The target was a viral capsid protein with the sequence: MANTILRFVNQRGIPCIEDTGVTLTTTAATFSFNRHPFVGDNFSGLILVKITSTFTAPTTAVNVQFVTTGVSNSTQTVYEDDTTTAVTTATWPGPGIYLAMYDRESDKLVLLTGIA

The starting antibody Fv, numbered sequentially along its heavy (H:) and light (L:) chains, with target residues left unprefixed below, was: VH: EVQLVESGGGVVQPGRSLRLSCAASEFTFKDYVMHWVRQAPGKGLEWVALIRFNGIKKYYADSVKGRFTISRDNSKNTLYLQMNSLRAEDTAVYYCARFVDDYETGLVGFDVWGQGTTVTVSS VL: EIVMTQSPAFMSATPGDKVNISCKASQDINNYVNWYQQKPGEAAIFIIQEASTLAPGISPRFSGSGYGTDFTLTINNIESEDAAYYFCLQFNRLPYTFGGGTKVEIK

Backbone model:
Amino acid sequence: MANTILRFVNQRGIPCIEDTGVTLTTTAATFSFNRHPFVGDNFSGLILVKITSTFTAPTTAVNVQFVTTGVSNSTQTVYEDDTTTAVTTATWPGPGIYLAMYDRESDKLVLLTGIA
Amino acid sequence: EVQLVESGGGVVQPGRSLRLSCAASEFTFKDYVMHWVRQAPGKGLEWVALIRFNGIKKYYADSVKGRFTISRDNSKNTLYLQMNSLRAEDTAVYYCARFVDDYETGLVGFDVWGQGTTVTVSS
Amino acid sequence: EIVMTQSPAFMSATPGDKVNISCKASQDINNYVNWYQQKPGEAAIFIIQEASTLAPGISPRFSGSGYGTDFTLTINNIESEDAAYYFCLQFNRLPYTFGGGTKVEIK
């Protein structure tokens, strides 16, 4: 799993995305993002993720997910840096700026910034 | 020229199964999210399903969830739709389509469609 | 699911006319709307992306406008080759949904 950590910096810099809102359901807390022009079909690498939206933590923890509107519309479960443990509403630290990696080969989004 | 060619359509009775294929050529198939879209006679288009480039994540319209399975074989450049428990309302022309989000060209959307294959579900 | 309401369902035009086709979304979809043209027996082709951007190789007689919920495809100086089925697509969220389509005939 350590080999999935990004080993390159995009020549255009690290894209920065900011959420436009969050929807909480009985199955997930899903943050929405507008399309970023550098995060397209062949993207794999680092993303700075700014979270501004909040939710009231549900009594039963659910996964945290990201969705990018207008691009493939793939809902991505957010993983911890072990690449296998899903981030949940119980472990979600709230608003902030996070460093993440999208690994195209596994089609997974991983937070590299530690979850406390 | 980039091409998508569907096959496997036919006439079947309700409750039966059918498997559609879509052969892709002249592009790197494994790099693209692929979709099925259908059009019932005299009706508009309906999105059916998508499968992401590595074949793991799949999404379905509610009307087909649990009955249809999308899959792909990247070594054969082929997209599939397994249709089980077919109903009269599944009667349609089925198109495979490529969805792009290409930073270099700026294209976003369905840029290549197949010619379609006809599925008729009737007693 | 986002409903795309397209109008009119059918129109007849004379060469040289200006034609407008409308798609209205049931909720805000920003500019994530594409327009397609489909001639009988042919695959659909891409004419407008993201509400207003003309696709490569498409005549500038085609244009698009709108943001949020109301979107319009405009065909200026319509020609006989423009007779086709036109439809909008929202790709803001799954399930992707299409307008009901507009059949355009040229007299």

All structures and effects on binding were computed, not measured, and reflect how a structure prediction model judged each interface.

The first design combined H:F99P, L:N30L and L:L94Y, and was predicted to bind about as well as the start. In CDR-H3, H:F99 had only grazed D41 and S72, whereas proline packed against D41 and N42 and hydrogen-bonded to N42 through its backbone. Leucine could not keep the hydrogen bond from L:N30 to N34, and L:Y94 rested on S72 where L:L94 had met N73. The pose shifted, with gains and losses that apparently cancelled, and the start remained the current lead.

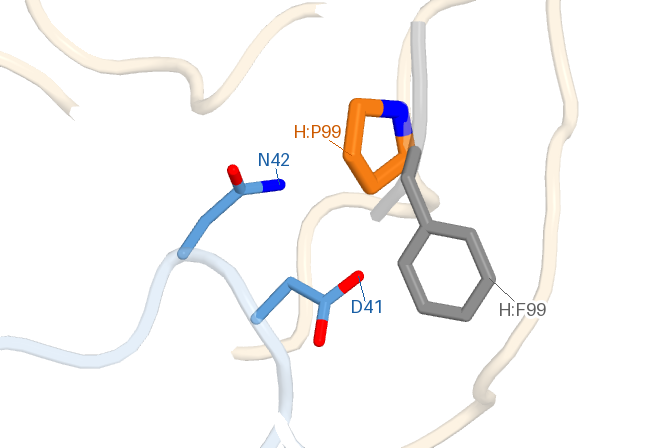
H:F99P near D41 and N42, with the old binder overlaid on the new pose, the old side chain in gray, the new one in orange and target residues in blue. Dashes in these pictures mark polar contacts in a single prediction; the text counts only contacts that most of the models share.

Pairing L:L94D with L:Y96F also left computed binding about level. Both original CDR-L3 residues had packed against N73. The aspartate kept that contact and added a hydrogen bond to the N73 backbone, while the phenylalanine lay against S72. This polar loop seemed to accommodate either arrangement, and neither substitution was kept.

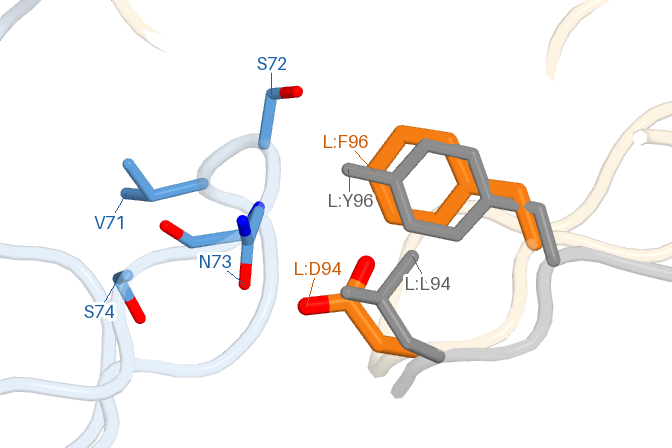
L:L94D and L:Y96F beside the target stretch from V71 to S74.

With H:R52Y, H:F53G and L:R93L, the design was far less likely to bind, by the model, and had no reliable pose. In the current lead, H:R52 of CDR-H2 formed a salt bridge with D107, hydrogen-bonded to Y102 and packed against S74, while H:F53 lay against R104 and D107. L:R93 had no consistent contact, so removing the heavy-chain charge and its neighboring ring was the likelier cause.

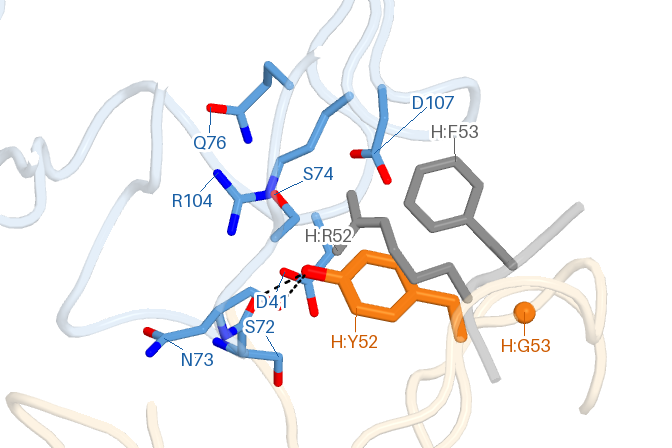
H:R52Y and H:F53G with S74, R104, D107 and nearby target residues.

A design carrying H:D31V, H:V108Q and L:F91T underperformed in silico. Valine packed against R104 in place of the backbone hydrogen bond from H:D31, and glutamine pressed on R35, which H:V108 had only brushed. The small L:T91 hardly reached G70, where the L:F91 ring had rested. A glycine leaves backbone exposed for a flat ring to cover, so that loss may have mattered, as may the missing negative charge near R104.

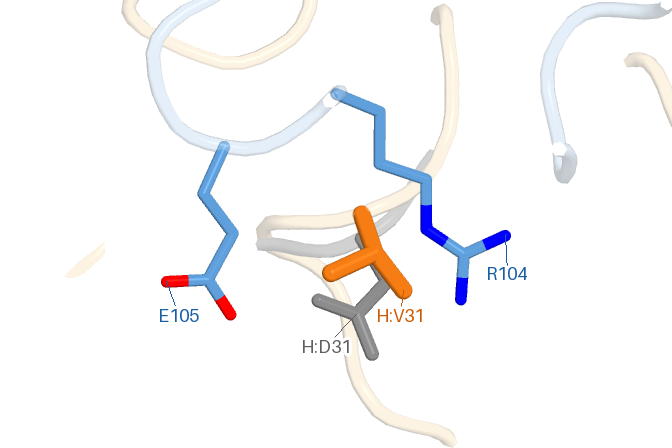
H:D31V beside R104 and E105, with the old binder overlaid on the new pose.

Together, H:Y32H and H:N54L were expected to reduce affinity sharply, and the model could not place the antibody with confidence. H:N54 had hydrogen-bonded to the E105 backbone, something a leucine side chain cannot do. H:Y32 had no regular target contact, although an effect on the shape of CDR-H1 could not be excluded.

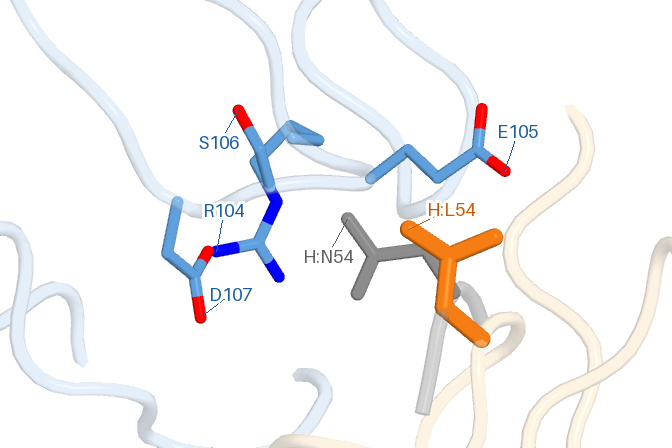
H:N54L next to the target segment from R104 to D107.

Computed binding fell steeply with H:D31Q, H:R52T and H:K57T, leaving no dependable pose. H:K57 had hydrogen-bonded to Q76 and the D107 backbone, close to the H:R52 salt bridge. Two short, neutral threonines probably lacked both the reach and the charge for this acidic spot. Any share owed to H:D31Q, beside R104, could not be separated.

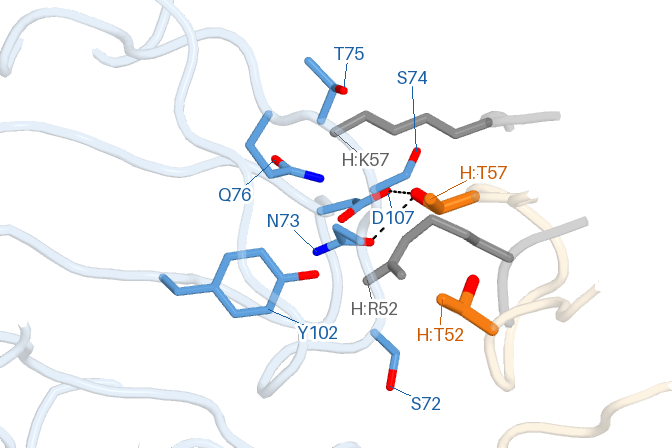
H:R52T and H:K57T with Q76, Y102, D107 and neighboring target residues.

The combination of H:F53M and H:F99T was predicted to bind much worse, and its placement was uncertain. Flexible methionine may have been a poor substitute for the flat H:F53 ring against R104 and D107. H:F99 had made only glancing contacts, but threonine might have altered how CDR-H3 was supported.

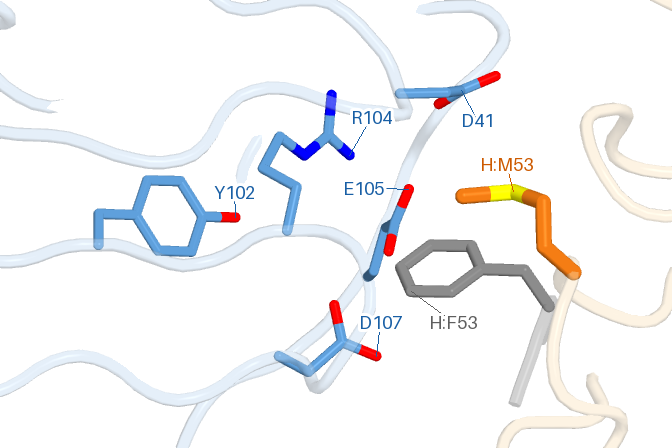
H:F53M among D41, Y102, R104, E105 and D107.

Introducing H:R52Q and H:Y59Q made binding less likely, by the model. H:Q52 hydrogen-bonded to S72 and packed against N73, giving up Y102 and D107, and H:Q59 bonded to the backbone of S72 where the tyrosine had reached that of T75. H:K57 took over a salt bridge to D107 but lost its earlier hydrogen bonds. The rearranged polar contacts apparently did not make up for the arginine network.

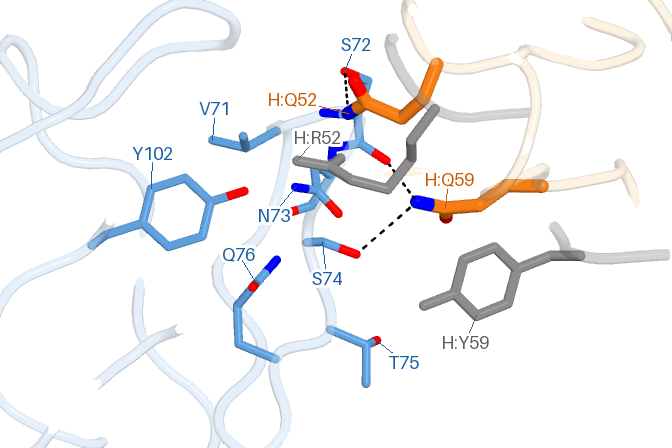
H:R52Q and H:Y59Q alongside V71 through Q76 and Y102.

H:L50V, H:F53Y and L:L94I together performed on a par with the current lead in silico and were not adopted. Tyrosine kept the packing against R104, though not D107, suggesting that either aromatic ring could suit the arginine's flat, charged end. Neither residue at H:50 engaged the target steadily, and L:I94 had only a light touch on N73.

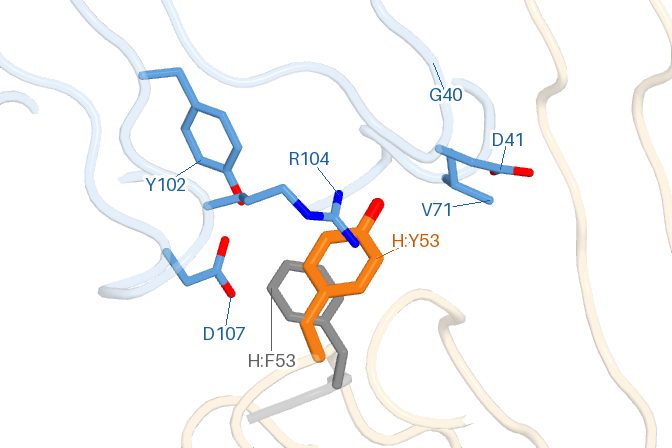
H:F53Y near R104, D107, Y102 and D41.

The design with H:D31Y and H:Y103F was expected to reduce affinity. H:Y103 in CDR-H3 had hydrogen-bonded to R12 and packed against R12, P37 and F38, while phenylalanine retained only F38. H:Y31 skimmed N42, R104 and E105 without the old backbone hydrogen bond, and H:N54 lost its bond to E105. Either substitution could have been responsible.

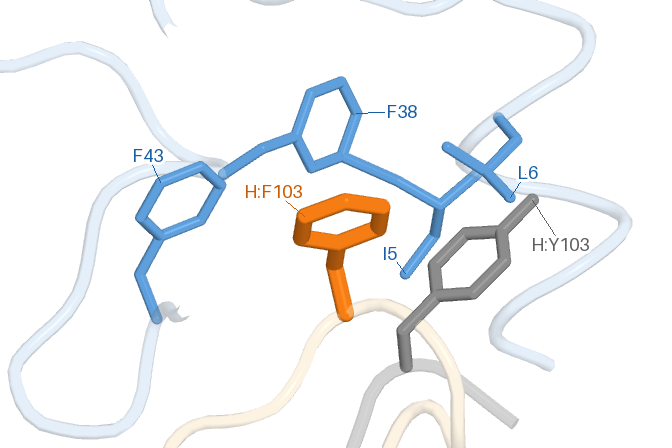
H:Y103F with I5, L6, F38 and F43, the old binder overlaid on the new pose.

For H:R52K, H:F99Y and L:N92F, the prediction was much worse binding, with no trustworthy pose. Lysine preserved the charge but lacked the branched group with which arginine could engage Y102 and D107 at once. L:N92 had made a backbone-to-backbone hydrogen bond with G70, which a bulky ring might have disturbed indirectly. The faint contacts of H:F99 said little about the tyrosine's role.

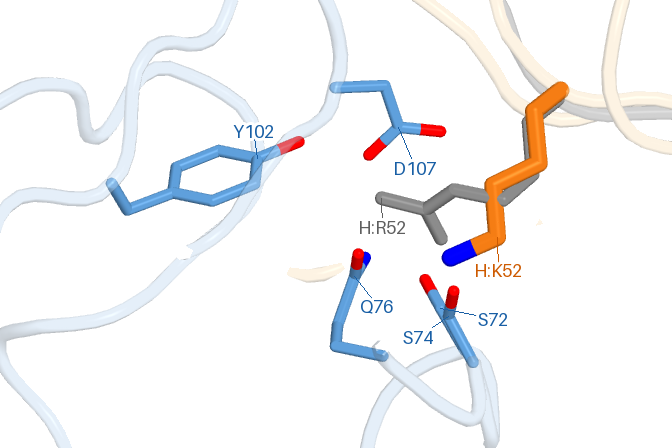
H:R52K near S74, Y102 and D107, with the variant overlaid on the earlier design's pose.

Combining H:D31G, H:Y32F and H:R52K underperformed by a wide margin in silico, and the pose was again unresolved. Glycine may have loosened CDR-H1 where its backbone met R104, while H:Y32 had no steady contact to lose. The same outcome with different companions strengthened the suspicion that charge alone was insufficient at H:52.

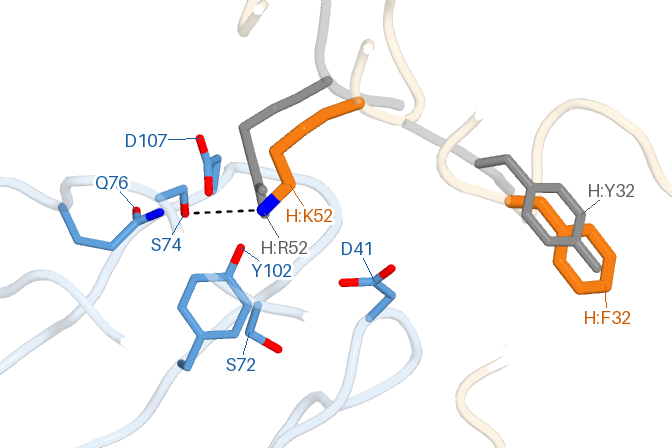
H:R52K and H:Y32F with D41, Y102, D107 and nearby target residues.

When H:F53E was paired with L:N92G, computed binding went down, and no pose was convincing. Glutamate might have paired with R104, but it removed the ring and would have put a negative charge near D107 and D41. Glycine could still make the backbone bond from L:92 to G70, though perhaps from a floppier loop.

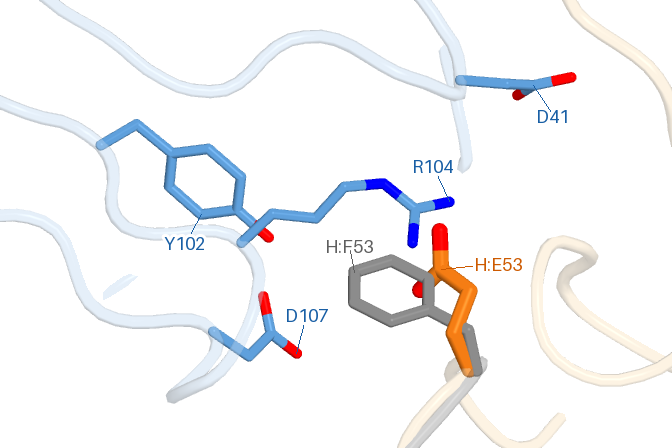
H:F53E among D41, Y102, R104 and D107, with the variant overlaid on the earlier design's pose.

A large drop in affinity was expected from H:R52K, H:D101Q and L:Y96F, which also gave no reliable pose. H:D101 had anchored CDR-H3 through a salt bridge to R35, backbone hydrogen bonds with D41 and packing against G40, D41 and V71. Neutral glutamine could not form that salt bridge, but the accompanying H:R52K obscured its cost. L:Y96F, beside N73, had already appeared in a design with unchanged predicted binding and was less suspect.

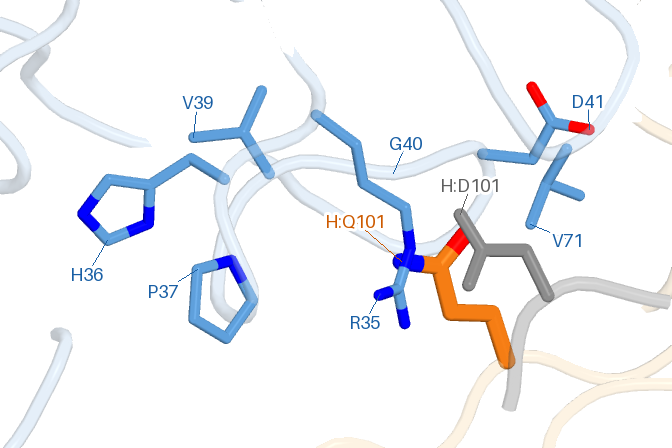
H:D101Q near R35, G40, D41 and V71.

The design bearing H:Y103I, L:N31K and L:R93H outperformed the current lead in silico and replaced it, carrying all three substitutions forward. Isoleucine gave up the tyrosine's hydrogen bond to R12 and packed against H36, P37 and G40. That bond therefore looked dispensable, and a compact, branched side chain may have fitted this loop better than either ring tried. L:K31 made no steady contact and L:H93 only grazed S72. Elsewhere, H:R52 gained a hydrogen bond to the N73 backbone and L:L94 a backbone bond to S72, so no single substitution could take the credit.

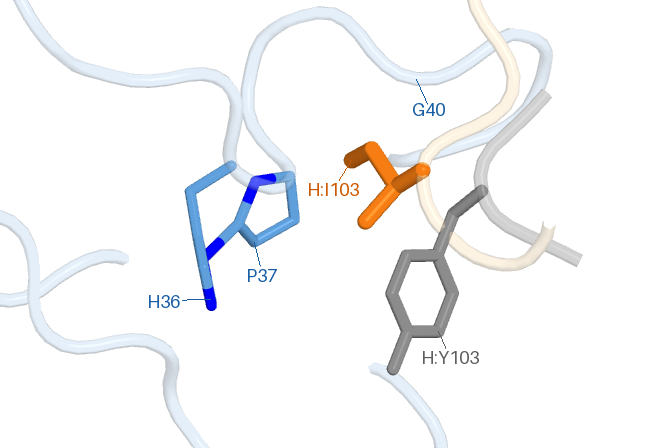
H:Y103I against H36, P37 and G40, with the old binder overlaid on the new pose.

Adding H:L50M and H:R52E to this lead made it far less likely to bind, by the model. Glutamate hydrogen-bonded to S72 and S74 but lost the links to Y102 and D107, and methionine packed against S74 where leucine had met N73. The pose shifted, with H:N54 releasing E105 and H:K57 releasing D107. Repulsion between the new acid and D107 plausibly displaced CDR-H2, and both substitutions were dropped.

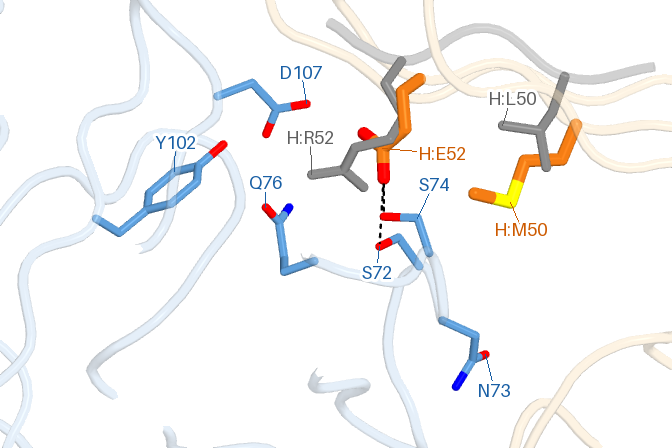
H:R52E and H:L50M near S72, N73, S74, Y102 and D107.

With H:F99W and L:Y32E, the design was predicted to bind better and became the current lead. L:Y32 in CDR-L1 had packed against T69 and G70. Glutamate hydrogen-bonded to T69 and the G70 backbone and packed against T69 and R35, whose positive charge probably suited it. Tryptophan only brushed D41, where H:F99 had packed against V71, so its contacts explained little. The pose shifted as well, bringing H:V33 and H:R52 onto D41, and the two substitutions could not be judged separately.

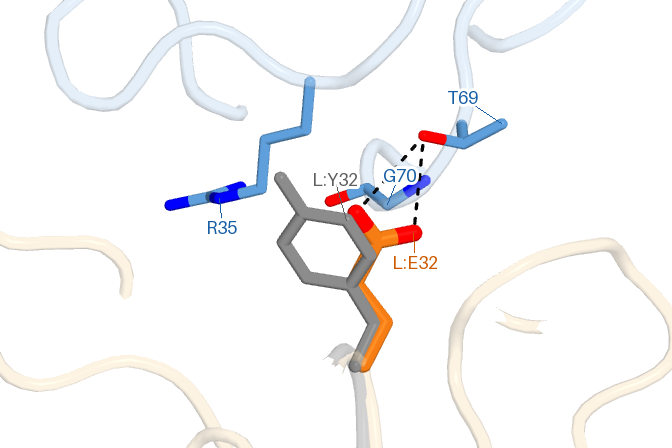
L:Y32E beside R35, T69 and G70, with the old binder overlaid on the new pose.

This design was the best overall, carrying H:F99W, H:Y103I, L:N31K, L:Y32E and L:R93H. It was predicted to bind far better than the start, although its modelled interface was only moderately confident.

Its sequence was: VH: EVQLVESGGGVVQPGRSLRLSCAASEFTFKDYVMHWVRQAPGKGLEWVALIRFNGIKKYYADSVKGRFTISRDNSKNTLYLQMNSLRAEDTAVYYCARWVDDIETGLVGFDVWGQGTTVTVSS VL: EIVMTQSPAFMSATPGDKVNISCKASQDINKEVNWYQQKPGEAAIFIIQEASTLAPGISPRFSGSGYGTDFTLTINNIESEDAAYYFCLQFNHLPYTFGGGTKVEIK

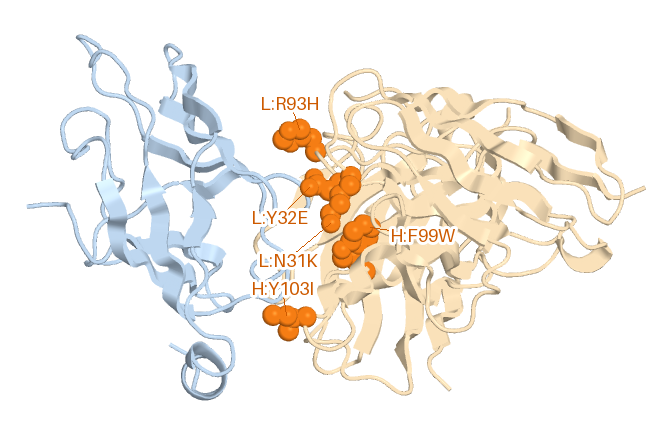
The final complex, with the target in pale blue, the binder in pale orange and side chains that differ from the start as orange spheres.

The predictions favored arginine at H:52 most consistently. In the final model it formed salt bridges with both D41 and D107 and hydrogen-bonded to S72 and Y102. Every design that replaced it, even with lysine, had lower computed binding, though each carried other substitutions too. Around it, the model favored an aromatic ring at H:53 against R104, asparagine at H:54 for the E105 backbone and lysine at H:57 reaching N73 and D107.

The target's arginines were matched by acids: H:D31 at R104, H:E104 at R12, and H:D101 and L:E50 at R35, with L:E32 alongside. H:D101 also sat close to the like-charged D41, a possible weak point. A branched hydrophobic residue suited H:103, which ended up against R12 and F38, while the L:F91 ring and L:N92 backbone held G70. L:94 and L:96 appeared more tolerant, and H:99 gave mixed results that its contacts did not explain.

The predictions argued against shortening, neutralizing or reversing the positive side chains facing D107, and more tentatively against replacing H:D31, H:N54 or H:D101, or removing the rings at H:53 and L:91. They favored keeping that network intact while refining the contacts around P37, F38, T69 and G70.